Substitutions in a minibinder against a Microvirga DUF6894 protein

The target is a DUF6894 domain-containing protein from Microvirga.

Target sequence: MPRYYIDVRSHFGRKEDVDGVELPDVATAKTEALRLGENLLEGCAGLSPDYSSQIVIEIVDEELRPVLAIPYAEITKQSQPVS

Starting minibinder sequence: SSEMSRIVRELKREAREALEREGSEEVGRRMAAEFKRRLNEALADGLISSYDFEARIEVDPDRGLRPFEFFLMYTLARTGERTMVMFVLELPLN

Modelled complex:
Amino acid sequence: MPRYYIDVRSHFGRKEDVDGVELPDVATAKTEALRLGENLLEGCAGLSPDYSSQIVIEIVDEELRPVLAIPYAEITKQSQPVS
Amino acid sequence: SSEMSRIVRELKREAREALEREGSEEVGRRMAAEFKRRLNEALADGLISSYDFEARIEVDPDRGLRPFEFFLMYTLARTGERTMVMFVLELPLN
């Protein structure tokens, strides 16, 4: 099963995922990254938008190449209820 | 999920109470050390299989603030589920 690394860029700087996670494909890795992004946004709730707006989650493959970048705007769209 | 979530909530509460009483680098370092101690206990107890933790105290003179910040990622040993947590406490500079 492929291994993906879910790195985070934020006001903290860059945090590299040392261990990674085995997931079947990029679509599943994106779903996992969105879930983790929602957790980060919850921690920034009620603060200056500078903390949350700088968040980018980067999915990196086994060859250490970025395969997907999920910016703050995309995380917030996925975390909002669809009415 | 429940036990680690409870531990993290307790650590956030303890950090808020301590730093709101005294928003110093010394107290910030003590709270960061306490976080690491509790995470290392969770590792030793087999509750988590790994974690990545970084804490810092910043200075934002334009806003008159000294934010205490941390980033935490951990993996539950039982399920392999991963969690990321960001916590920011905005303290006055004084």

All structures and binding effects here are model predictions, and experiments might show otherwise.

Binding-wise, the F70R variant is predicted to be severely impaired. Phe70, on the binder's second strand, only grazes target Phe12, and with arginine there no reliable complex is obtained. So small a contact does not explain the loss; the ring may instead support the binder's own fold. The starting sequence remains the working design.

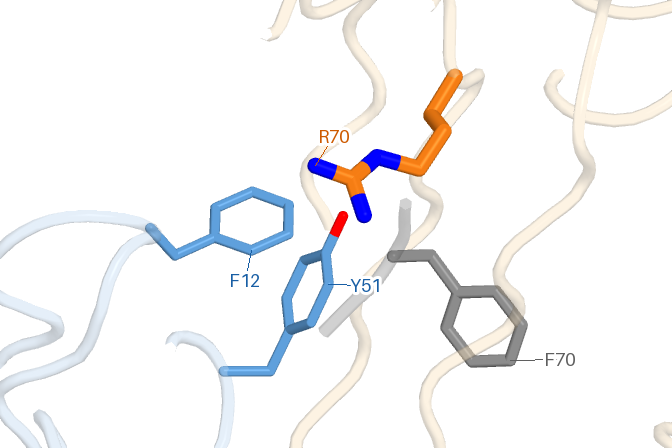
F70R overlaid on the earlier pose near target Phe12 and Tyr51, with the old side chain gray, the new one orange and target residues blue. Each close-up shows one of several predicted models, with close polar atoms joined by dashes; the text follows the consensus of the predictions, so the two can differ.

With M84F in place, predicted binding is weaker than for the working design. Met84, on the third strand, packs against target Val8, Leu36 and Leu40. Phenylalanine keeps Val8 and Leu36 but misses Leu40, which binder Phe71 also loses, while binder Met86 leaves target His11. The ring seemingly unsettles nearby packing without adding a contact in return.

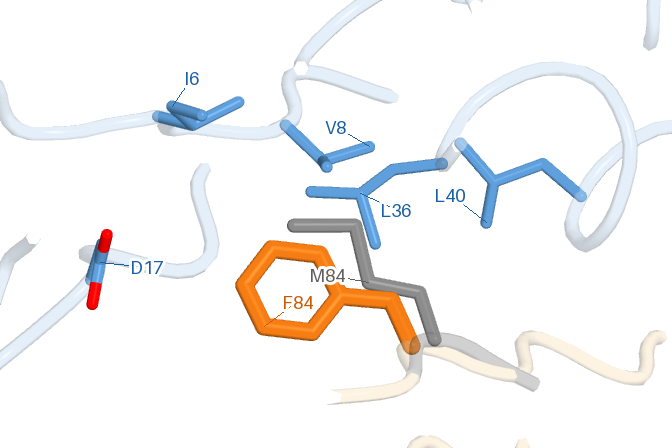
M84F with target Val8, Leu36 and Leu40.

The binder with E54R+E90D is a much weaker predicted hit than the working design. Glu54, on the first strand, lies against target Phe12 and forms a salt bridge with Lys15, while Glu90, on the third, packs against target Leu47. The candidate has no dependable pose. Arginine may repel Lys15 and aspartate may be too short, but the effects cannot be separated.

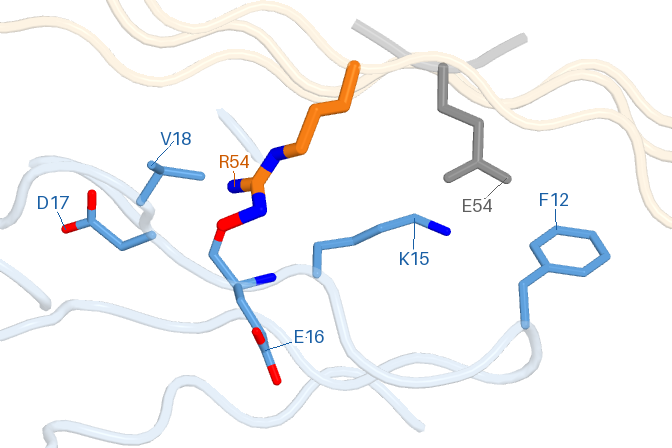
E54R with target Phe12, Lys15 and Asp17.

The F70D+F71P variant, set against the working design, is computed to bind far more weakly. Phe71, on the second strand, rests on target Phe12, Lys15 and Leu40, and the model cannot place the altered binder with confidence. Both aromatic rings are gone, and proline, lacking a backbone NH, probably disrupts the strand.

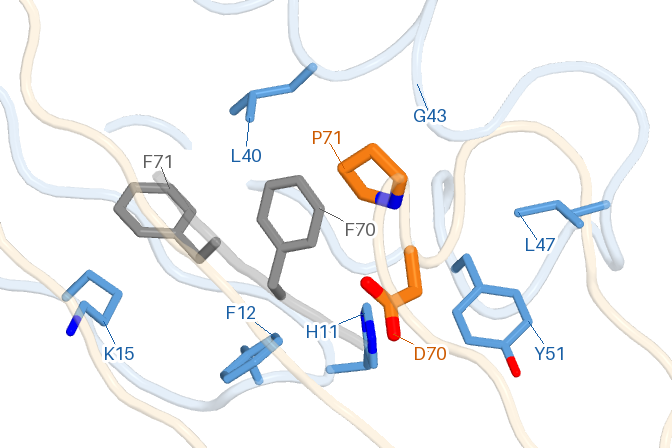
F70D+F71P overlaid on the earlier pose near target Phe12, Lys15 and Leu40.

Predicted binding of the D52Q+T83I variant is improved. On the first strand, Asp52 pairs with target Lys15; Gln52 instead hydrogen-bonds to the backbone of target Glu16 and Val18 and packs against Asp17 and Val18. A longer, neutral amide plausibly suits this acidic loop. Ile83, like the third-strand threonine it replaces, only brushes target Asn39. Binder Glu58 gains contact with target Phe12 as Glu54 and Phe71 lose it. Neither substitution is tested alone, and both enter the working design.

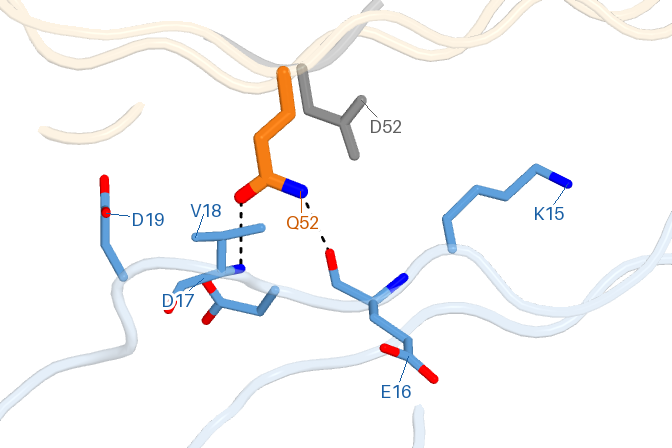
D52Q with target Lys15, Glu16, Asp17 and Val18.

With P67Q+M84Q in place, modelled binding is weaker than for the working design. Pro67, on the second strand, packs against target Phe12 and Tyr51, whereas Gln67 keeps only Phe12. Gln84 gains a hydrogen bond to the backbone of target Ile6 but gives up Val8, and binder Arg63 loses its salt bridge to target Asp50. The new bond may not repay the lost contacts.

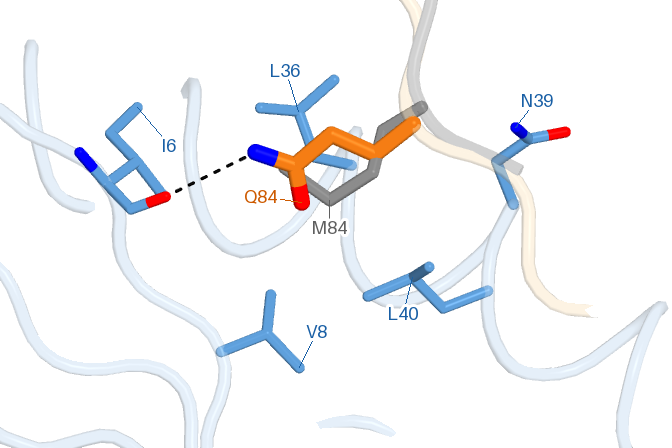
M84Q with target Ile6, Val8, Leu36 and Leu40.

The binder with E69L+E90D is predicted to be a far weaker hit. In the working design, Glu69 on the second strand hydrogen-bonds to target Ser10 and pairs with Lys15. Leucine packs against target His11, Phe12 and Tyr51 but can make neither polar interaction. Glu90 reaches target Leu47, Ser48 and Tyr51, while the shorter Asp90 holds no lasting contact. Added hydrophobic packing apparently cannot offset these combined losses.

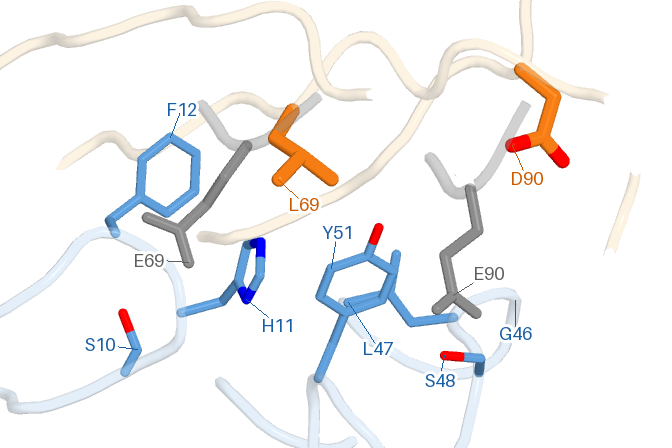
E69L+E90D with target Ser10, Phe12, Leu47, Ser48 and Tyr51.

The R82E+M86F variant is expected to bind much more weakly than the working design. On the third strand, Arg82 forms a salt bridge with target Asp17 and a hydrogen bond to the Gly20 backbone, and Met86 packs against target Leu40 and Ile55. No trustworthy pose emerges. Glutamate would face a like charge, and phenylalanine may crowd the methionine site; either could be responsible.

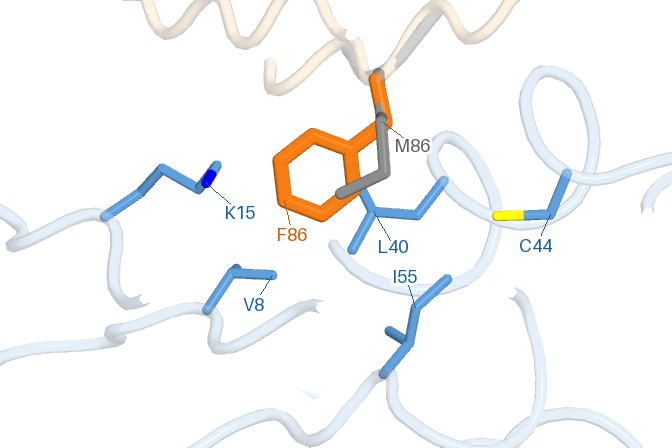
M86F overlaid on the earlier pose near target Leu40 and Ile55.

In the model, binding of the L65E+R82V variant is badly impaired. Leu65, on the second strand, scarcely meets target Tyr51, and the candidate's placement is uncertain. Valine cannot reproduce the bonds from Arg82 to target Asp17 and Gly20, which suggests that the arginine matters, although the new charge at binder position 65 may also contribute.

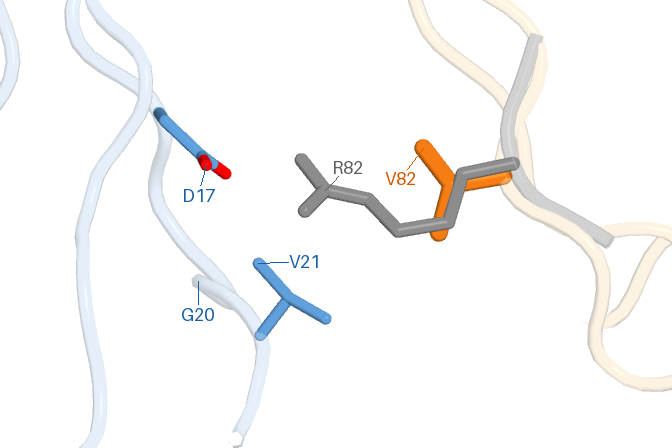
R82V overlaid on the earlier pose near target Asp17, Gly20 and Val21.

With R56H+E58R in place, predicted binding is far weaker than for the working design. Both first-strand residues lie against target Phe12, with Arg56 hydrogen-bonding to its backbone and Glu58 to target His11. The candidate yields no reliable complex. Removing Arg56 should ease a repulsion with target Lys15, but disturbing this pair of loop contacts presumably costs more.

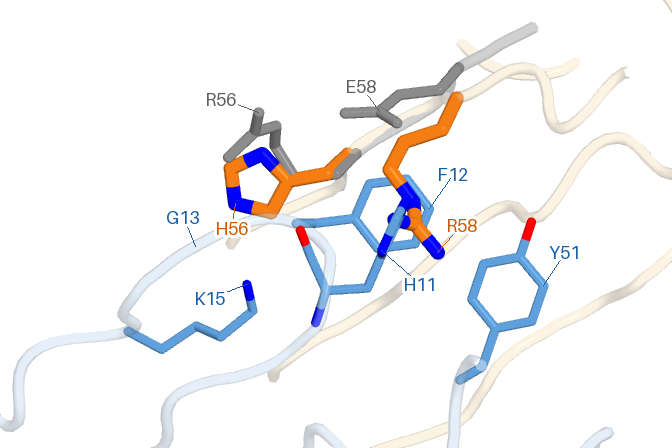
R56H+E58R overlaid on the earlier pose near target His11, Phe12 and Lys15.

The binder with E69A+F71M is a weaker computed hit than the working design. Ala69 still touches target Phe12 but lacks the glutamate's bonds to Ser10 and Lys15. Met71 keeps target Lys15 but loses the phenylalanine's contact with Val8. The result is consistent with a useful role for the acid, the ring or both.

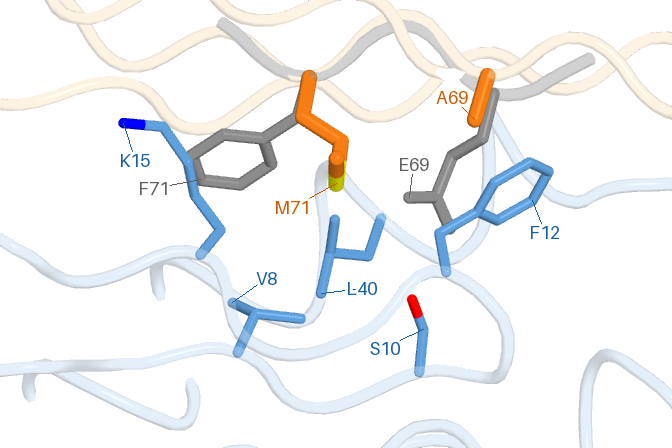
E69A+F71M with target Val8, Ser10, Phe12 and Lys15.

The R9K variant, set against the working design, is predicted to be a stronger binder. Position 9 lies in the binder's first helix, where neither arginine nor lysine makes persistent contact with the target. Elsewhere, binder Arg56 loses its hydrogen bond to the target Phe12 backbone. The contacts do not explain the gain. Lys9 is carried forward.

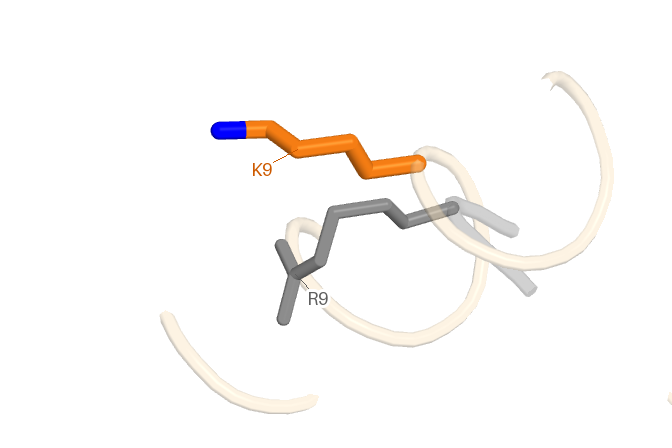
R9K, with no target residue near enough to be drawn.

Binding-wise, the P67V+M84Y variant is predicted to be improved. Val67 preserves the proline's packing against target Phe12 and Tyr51. Tyr84 gives up the methionine's contacts with target Asn39 and Leu40, but keeps Val8 and Leu36, adds packing against Ile6, and hydrogen-bonds to Asp17 and the Ile6 backbone. Binder Phe71 regains target Leu40, and Glu54 pairs with Lys15. Tyrosine may succeed by combining packing with hydrogen bonding, since phenylalanine lacks its hydroxyl and glutamine its ring. Both substitutions join the working design.

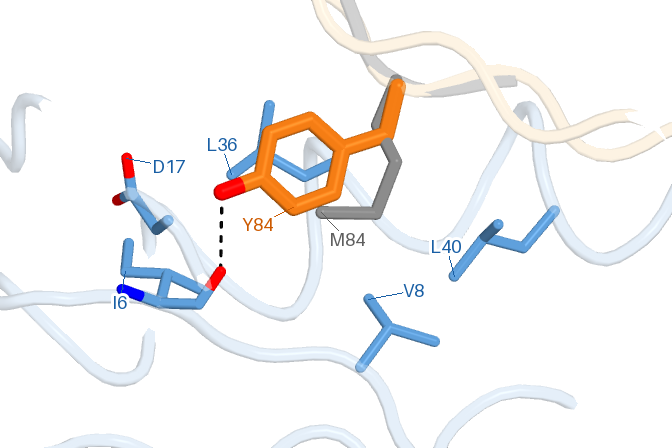
M84Y with target Ile6, Val8, Asp17 and Leu36.

With D60Y+M73Y in place, modelled binding is much weaker than for the working design. Asp60, on the first strand, hardly contacts target Tyr51, whereas Tyr60 engages His11 and Phe12. On the second strand, Tyr73 trades the methionine's packing against target Lys15 and Asp17 for a hydrogen bond to Asp19. Binder Glu58 loses its bond to target His11, and Val67 leaves Tyr51. The bulky rings may displace better interactions than they create.

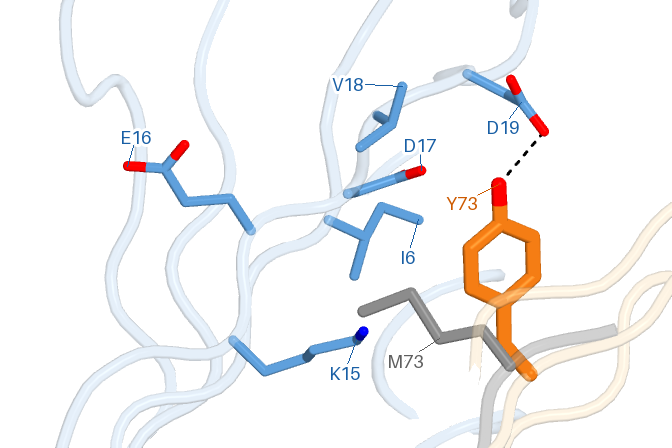
M73Y with target Lys15, Asp17 and Asp19.

The binder with M86E is a far weaker predicted hit than the working design. Met86 packs against target Leu40, and with glutamate there the model finds no convincing pose. Burying a carboxylate against this hydrophobic patch is the likely penalty.

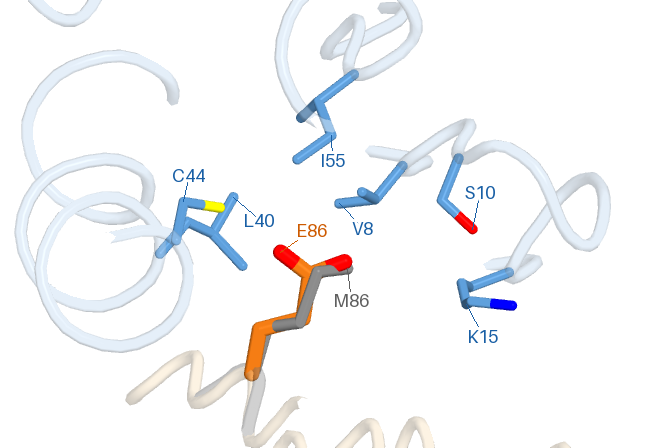
M86E overlaid on the earlier pose near target Val8, Leu40 and Ile55.

The Y84M variant, set against the working design, is expected to bind more weakly. Methionine recovers target Asn39 and Leu40 but loses Ile6 and Asp17, and binder Phe71, Met73 and Arg82 each shed a packing contact. Because Val67 stays in place, this reversal isolates a benefit from Tyr84, which is retained.

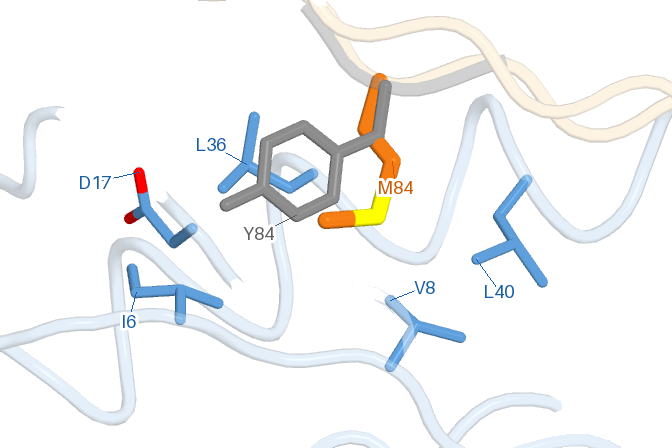
Y84M with target Ile6, Val8, Asp17, Leu36 and Leu40.

The best design overall carries R9K+D52Q+P67V+T83I+M84Y. It has a confidently modelled interface and is predicted to bind far better than the starting design.

Final sequence: SSEMSRIVKELKREAREALEREGSEEVGRRMAAEFKRRLNEALADGLISSYQFEARIEVDPDRGLRVFEFFLMYTLARTGERIYVMFVLELPLN

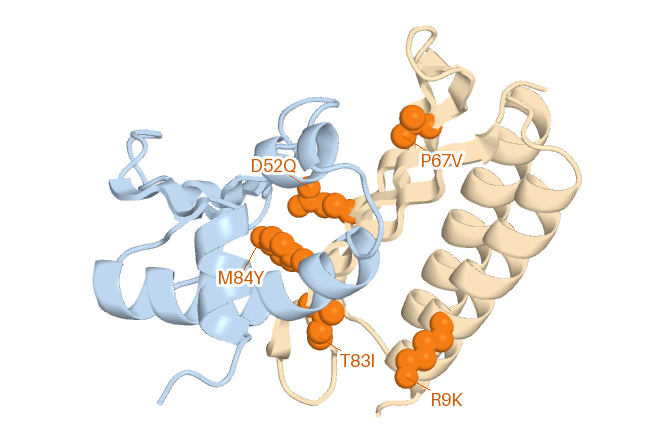
The final complex, with the target pale blue, the binder pale orange and side chains that differ from the start as orange spheres.

The predictions favor a binder whose three strands cover the target's hydrophobic patch and bond to the loops beside it. Over target Ile6, Val8, Leu36 and Leu40, they favor tyrosine at binder position 84, able both to pack and to hydrogen-bond, together with aromatic Phe71 and flexible, nonpolar Met86. Val67 supplies compact packing against target Phe12 and Tyr51.

Around this patch, the favored design places acidic Glu54 and Glu69 by target Lys15, basic Arg82 by Asp17, and neutral Gln52 along the backbone of Glu16 and Val18. Arg56 and Glu58 hold target His11 and Phe12, and long Glu90 reaches Leu47. These preferences are less certain, because they come from paired substitutions.

The clearest changes to avoid are glutamate at binder position 86, arginine at 70 and phenylalanine at 84. Paired substitutions also argue against reversing the charges that face target Lys15 and Asp17, putting proline at binder position 71, and introducing tyrosines at 60 and 73 together.